# Tuning a minibinder against an Apilactobacillus phage tail terminator family protein

Target sequence, possibly one domain of the protein: MLLELINSKLVDIFGENITIYRENVKAGFEEPAFFVPSSSIKSKPLLNKVYNIVYSCQVIYFPRPDHVNDDIESTELDLTFNFLDLKDYTVHNREFTKSDDALVFTFDIYGWVNPNKEGTKMKNLAN

Starting design, a 64-residue minibinder: MTETESASLAANRALQRGNQEYTDLAVALFNLLRKAKRRGTLTPEEERRVRRLHRRIMELIAAE

Structure prediction before any mutation:
Amino acid sequence: MLLELINSKLVDIFGENITIYRENVKAGFEEPAFFVPSSSIKSKPLLNKVYNIVYSCQVIYFPRPDHVNDDIESTELDLTFNFLDLKDYTVHNREFTKSDDALVFTFDIYGWVNPNKEGTKMKNLAN
Amino acid sequence: MTETESASLAANRALQRGNQEYTDLAVALFNLLRKAKRRGTLTPEEERRVRRLHRRIMELIAAE
């Protein structure tokens, strides 16, 4: 669910021809590429708020190998100005870190999960 | 399994863990493996770094 929204947003920003990997990635994967694995989303309960859950999300961008710094800088700017929401969710706490020759983008999504003992479980956002 | 294939598998396992420490290790390892593929070789220093990153990932997984 949320993982699909992230992928759709990346396509909206960068176009349908971008490469996004969600599963096991071989060492020879295509560049440039976004990596959004199923475990990129970590959930934690919240107390005493309008929202009862926070999703800590991570997106990794591996740039073109011949223009690493320029590609990272351009991609960071595009995300800064355009990665503002995911459908009805507002993107909070956006952070960018250059890790070696890659861009690591993290952000938070706040939500509400119905706390029903019989049916309560974490939404499966990993797929 | 070759050393490159084993290191690539470890990097994928780290990325699937998803926290910052695993991510930094996986990214660094993937970048070295991609450099090796692009250039056909690594310097001895880069080869030592591949082995250290691979070992660190495996240590973290084993400690869980």

The site combined a patch of target strands, including Phe35, Lys42, Gln58, Ile60 and Phe62, with the loops around Asn24 to Glu31, Pro37 to Ser40 and Asp100. The binder faced it with two helices and their connecting loop. Every structure and outcome here was computed rather than measured.

Each mutant was made from, and compared with, the best design up to that point, called the parent sequence. All mutations were in the binder.

## The connecting loop and neighbouring helices

G18T+N31R changed loop residue Gly18, which grazed target Ser39, Lys42 and Gln58, and helix 2 residue Asn31, which hydrogen-bonded to target Asp100. Predicted binding was far weaker. The mutant could not be placed reliably on the target. Branched threonine may have strained the loop, or arginine may have been too long, but the two effects were not separated.

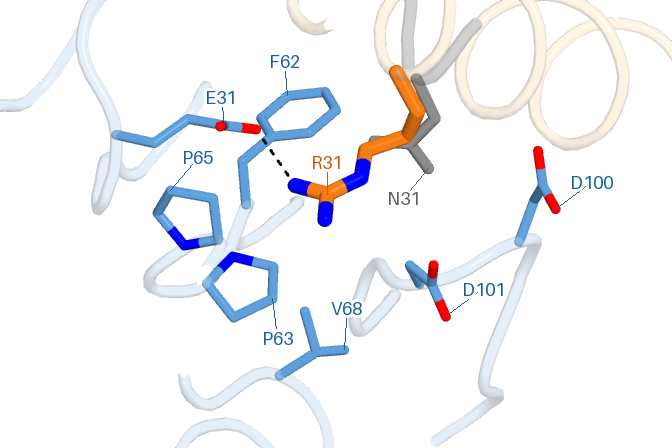
N31R near target Glu31, Asp100 and Asp101, with the old side chain gray, the new one orange and target residues blue. The close-ups each come from a single predicted structure, whose polar contacts are dashed; the text follows the consensus of the predictions, so the two can differ.

G18N+K37Q replaced the same glycine along with Lys37, which lay against target Gly28 from helix 2. Predicted affinity increased, and this became the parent sequence. Asn18 hydrogen-bonded to the backbone of target Ser40 and Ser56, and met target Lys42 through packing and a backbone hydrogen bond. Gln37 added a hydrogen bond to the backbone of target Gly28. Amides suit exposed backbone groups, so either mutation could have helped.

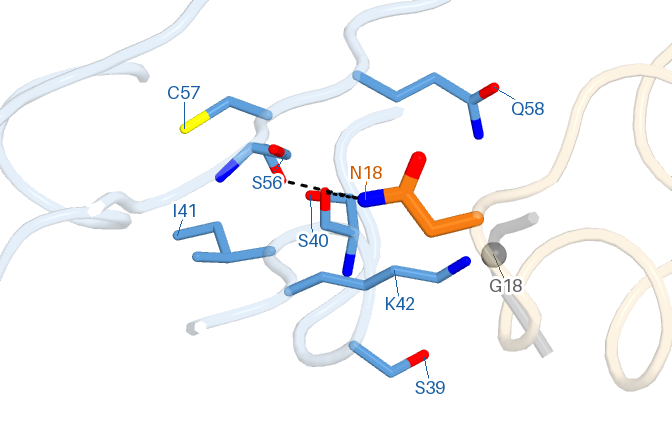
G18N beside target Ser40, Lys42 and Ser56.

D24R removed the helix 2 aspartate that hydrogen-bonded to target Ser99. The mutant was a poorer predicted binder and was dropped. Arg24 only brushed that serine, while binder Val27 lost contact with target Ala102 and binder Asn18 and Asn31 each lost a hydrogen bond. The short acceptor probably helped hold helix 2 in position.

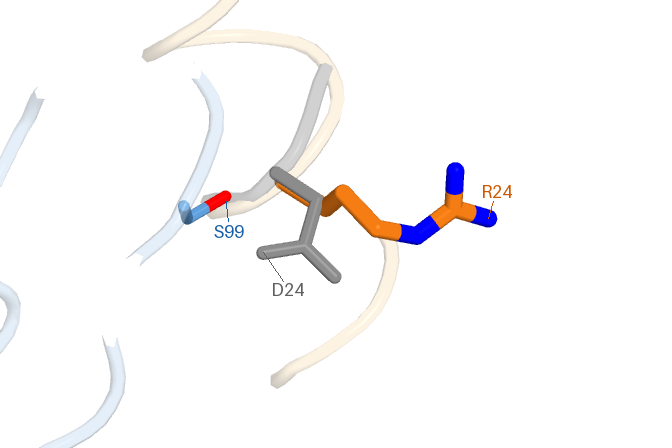
D24R beside target Ser99.

L15S+R17T altered two helix 1 residues: Leu15 rested on target Ile60, and Arg17 hydrogen-bonded through its backbone to target Lys42. Predicted affinity fell sharply, and no dependable pose emerged. Serine would give up hydrophobic packing and threonine is a weaker helix former than arginine, so either may have contributed.

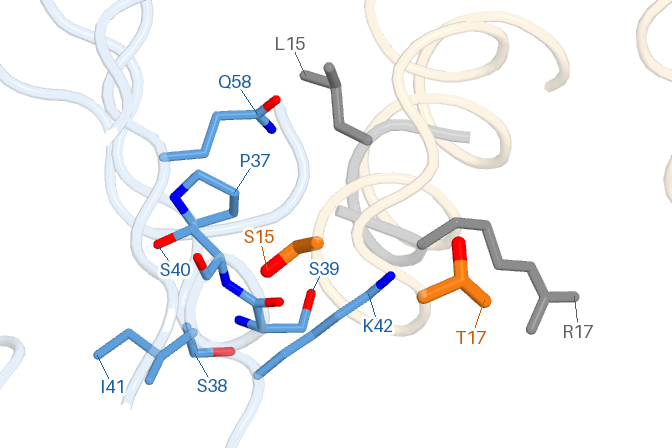
L15S+R17T laid onto the parent's pose, near target Pro37, Ser39, Lys42 and Gln58.

F30W enlarged the helix 2 aromatic that sat against target Phe29, Phe35 and Phe62. Predicted binding was weaker. Trp30 kept the same partners, but binder Arg17 lost its backbone hydrogen bond to target Lys42. The larger ring perhaps nudged the binder without finding anything new to touch.

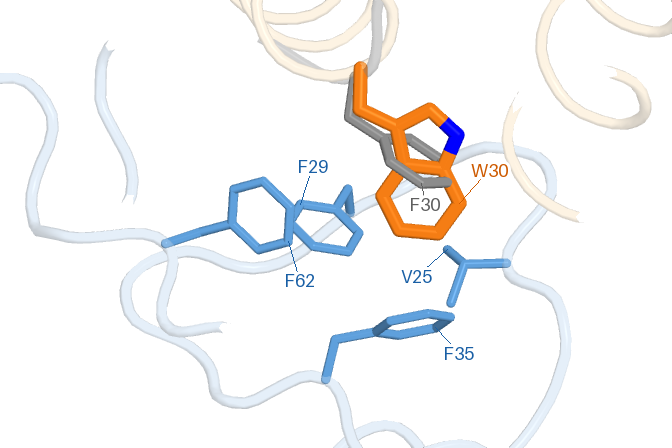
F30W among target Val25, Phe29, Phe35 and Phe62.

N19L changed a loop asparagine that had no consistent contact with the target. This was a much poorer predicted binder, with no trustworthy placement. Contacts did not explain it; asparagine can adopt turn conformations that leucine disfavors, so it may have been shaping the loop.

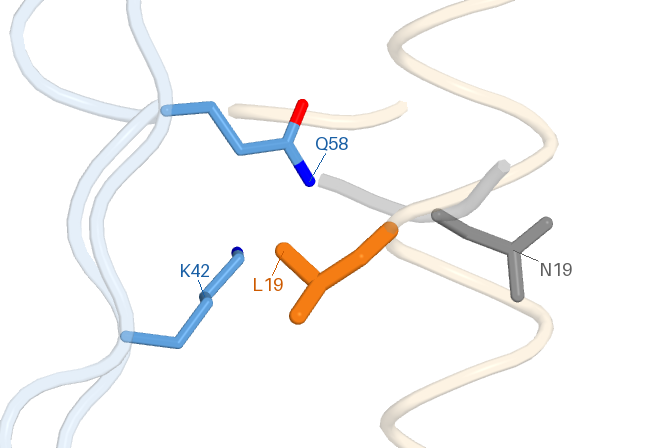
N19L near target Lys42 and Gln58.

## The target's Asn24 and Glu31 surfaces

N12S shortened a helix 1 residue that touched target Asn24 and hydrogen-bonded to the backbone of target Val25. The mutant was a better predicted binder and took over as the parent sequence. Ser12 kept both interactions, and new packing appeared between binder Leu9 and target Asn24, binder Gln16 and target Pro37, and binder Asn18 and target Ser40. The smaller side chain probably let helix 1 settle closer.

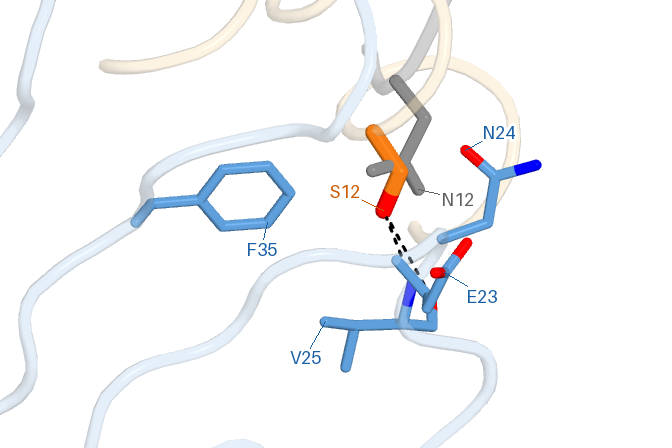
N12S beside target Asn24 and Val25.

E5I+R34E changed Glu5, which touched target Lys26 from helix 1, and Arg34 in helix 2. That arginine packed against target Phe29 and Phe62, formed a salt bridge with target Glu31 and hydrogen-bonded to the backbone of target Pro63. Predicted affinity decreased steeply, and the binder's position became uncertain. Glu34 would face an acidic residue, making repulsion plausible, although E5I may have contributed too.

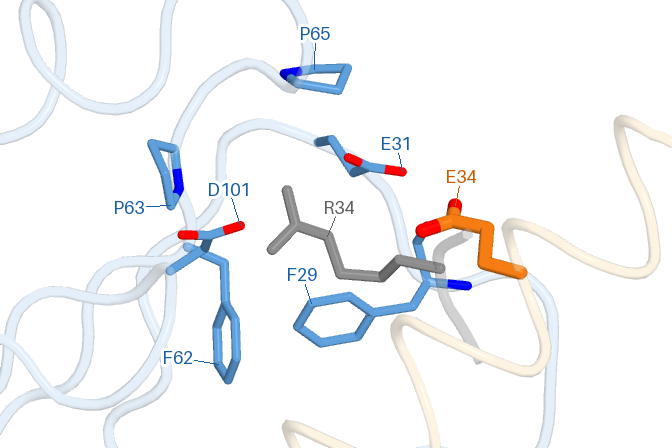
R34E laid onto the parent's pose, near target Phe29, Glu31 and Pro63.

Q16Y put an aromatic ring in place of the helix 1 glutamine that hydrogen-bonded to target Asn24 and lay against target Pro37 and Ser39. Predicted binding was much weaker, without a credible pose. A rigid ring probably could not fit the space while preserving the amide's hydrogen bond.

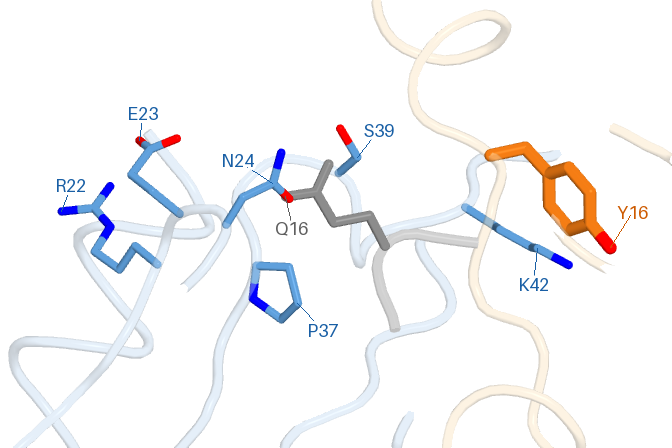
Q16Y laid onto the parent's pose, near target Asn24, Pro37 and Ser39.

Q16R swapped that glutamine, with the same contacts, for a long, positively charged residue. The result was a far poorer predicted binder, again lacking a reliable pose. Flexibility was evidently not enough: both replacements were larger than glutamine, and arginine may also have been repelled by nearby target Arg22.

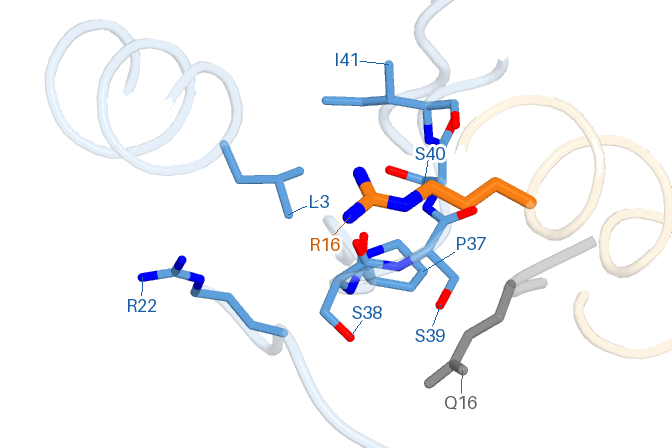
Q16R laid onto the parent's pose, near target Arg22, Pro37 and Ser39.

S12E+Q16N shortened Gln16 and lengthened Ser12, the residue bonded to the backbone of target Val25. Predicted affinity decreased. Glu12 touched target Glu23, Asn24 and Phe35 and bonded to the backbone of that asparagine instead, while Asn16 kept only target Ser39. Binder Glu5, Ser8 and Leu9 all lost packing. Glutamate may have propped the helix away, and asparagine seemed too short to reach target Asn24.

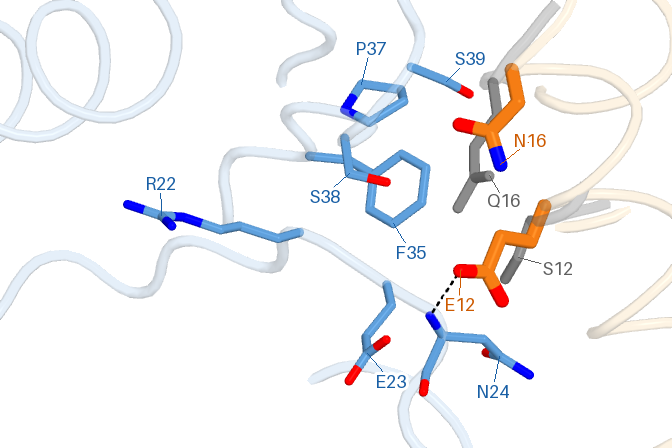
S12E+Q16N near target Glu23, Asn24, Phe35 and Ser39.

## Helix 2 against the target's Phe29 and Phe62

R34Y replaced the arginine that paired with target Glu31 and reached the backbone of target Pro63. Predicted binding weakened greatly. Tyr34 lay against target Phe29, Glu31 and Pro65 but made neither polar interaction. Binder Arg38 also lost its salt bridge to target Glu31, and binder Ser8 left target Lys26. The ring probably disturbed its neighbours without supplying a hydrogen bond in return.

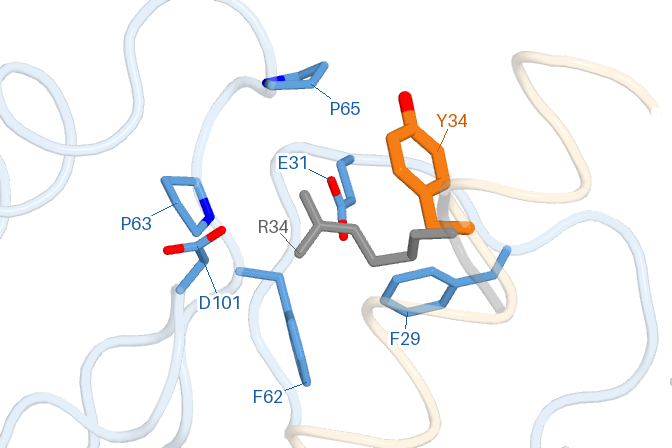
R34Y beside target Phe29, Glu31 and Pro65.

R34Q exchanged the same salt-bridging arginine for a neutral amide. Predicted affinity increased greatly, making this the new parent sequence. Gln34 fitted against target Gly28, Phe29 and Glu31 and hydrogen-bonded to the backbone of that phenylalanine. Binder Phe30 gained contact with target Val25, though binder Glu5 left target Lys26 and binder Gln37 lost its own bond to the target Phe29 backbone. The salt bridge at position 34 was therefore dispensable. A slim, uncharged donor apparently suited this loop better than arginine or tyrosine.

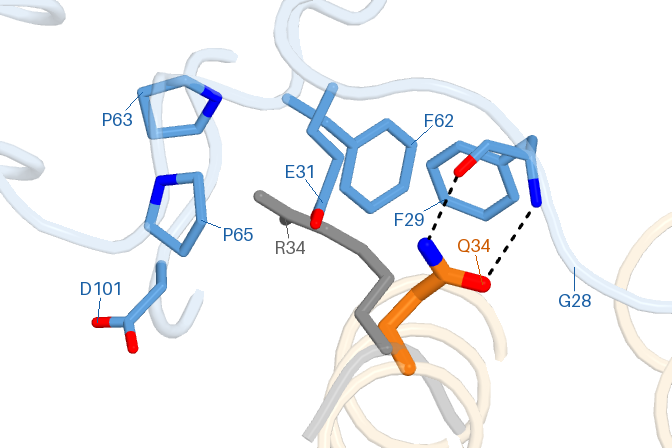
R34Q beside target Gly28, Phe29 and Glu31.

V27L+R38Q changed Val27, nestled among target Phe62, Ser99 and Ala102, and Arg38, which formed a salt bridge with target Glu31 and touched target Pro65. The mutant was a much poorer predicted binder and had no convincing pose. Leucine may have overfilled the space, or the remaining salt bridge may have been needed.

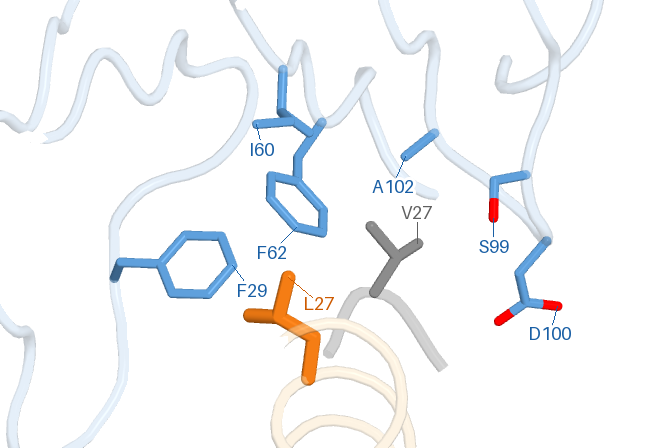
V27L laid onto the parent's pose, near target Phe62, Ser99 and Ala102.

V27A alone trimmed the valine in that same hollow. Predicted affinity dropped heavily, again leaving the placement unresolved. Removing two methyl groups probably left a gap against target Phe62, which pointed to valine as an important packing residue.

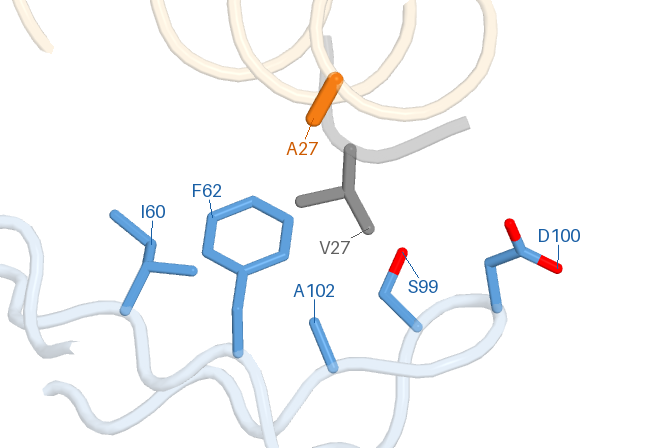
V27A laid onto the parent's pose, near target Phe62, Ser99 and Ala102.

## The rim of the interface

L9F enlarged the helix 1 leucine resting on target Asn24. Predicted binding was far weaker. Phe9 still touched that asparagine, so the contacts offered no clear explanation, although a broad ring may sit poorly on this polar loop.

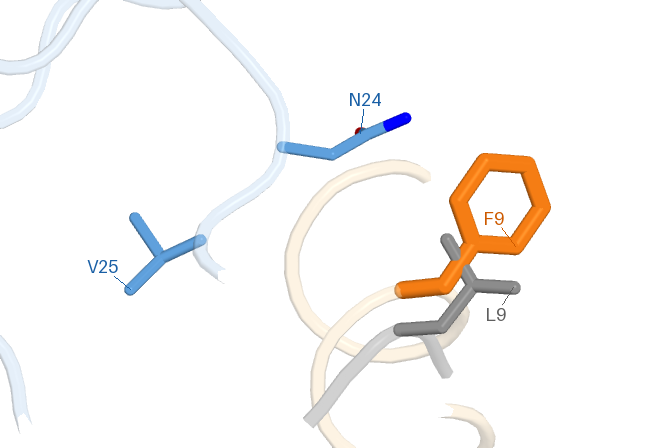
L9F beside target Asn24 and Val25.

S8A removed the hydroxyl from a helix 1 serine that lay against target Lys26. Predicted affinity was essentially unchanged, and the parent sequence kept serine. Ala8 made the same contact, suggesting that the hydroxyl contributed little in this design.

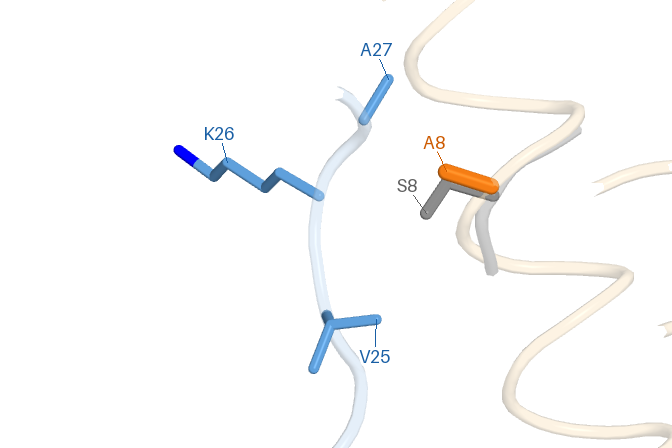
S8A near target Val25, Lys26 and Ala27.

T4V+N31E changed Thr4, which made no lasting target contact, and Asn31, which hydrogen-bonded to target Asp100 and touched target Asp101. Predicted binding was weaker, so neither mutation was kept. Val4 only skimmed target Ala27, which binder Ser8 now also touched. The binder's new Glu31 lost the hydrogen bond and sat close to the target's Glu31 and Asp101. Like-charge repulsion was the likelier cause, though it was not isolated.

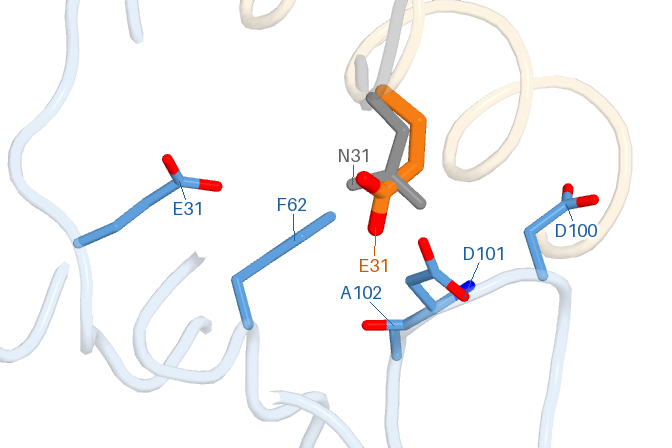
N31E near target Glu31, Asp100 and Asp101.

## The whole interface

The best design carried N12S+G18N+R34Q+K37Q. It was a far better predicted binder than the starting design, with a confidently modelled interface.

Final sequence: MTETESASLAASRALQRNNQEYTDLAVALFNLLQKAQRRGTLTPEEERRVRRLHRRIMELIAAE

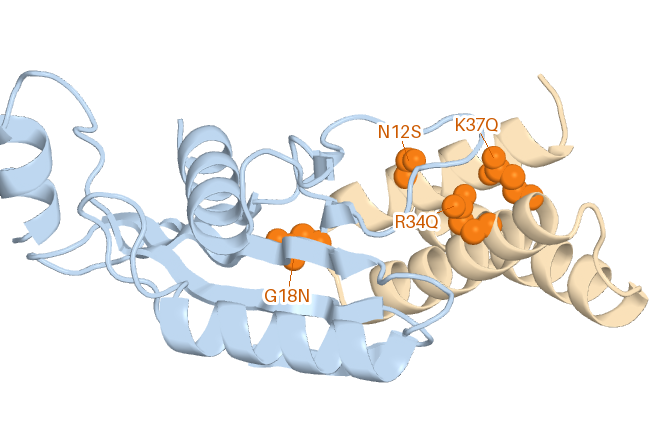
The final complex, with the target pale blue, the binder pale orange and side chains that differ from the start shown as orange spheres.

The predictions favored a closely fitted hydrophobic centre: binder Val27 and Phe30 against the target's phenylalanines, with binder Leu15 on target Phe35 and Ile60. Around it, they favored neutral polar residues of the right reach. On the binder, that meant Ser12 and Gln34 bonding to the target's Val25 and Phe29 backbone, and Gln16 reaching target Asn24. Binder Asn18, bonded to backbone at the target's strands, was favored together with Gln37.

Also worth keeping were binder Asp24 for target Ser99, Asn19 in the loop and Thr23 on target Gln58, though that threonine was never varied. The same went for binder Asn31 and Arg38 at the acidic patch, which were changed only in paired mutations. Binder position 8 accepted serine or alanine.

The predictions argued against larger aromatics at binder positions 9, 16, 30 and 34, arginine at 16 or 24, leucine at 19 and alanine at 27. More tentatively, they disfavored acidic side chains facing the target's Glu31, Asp100 and Asp101.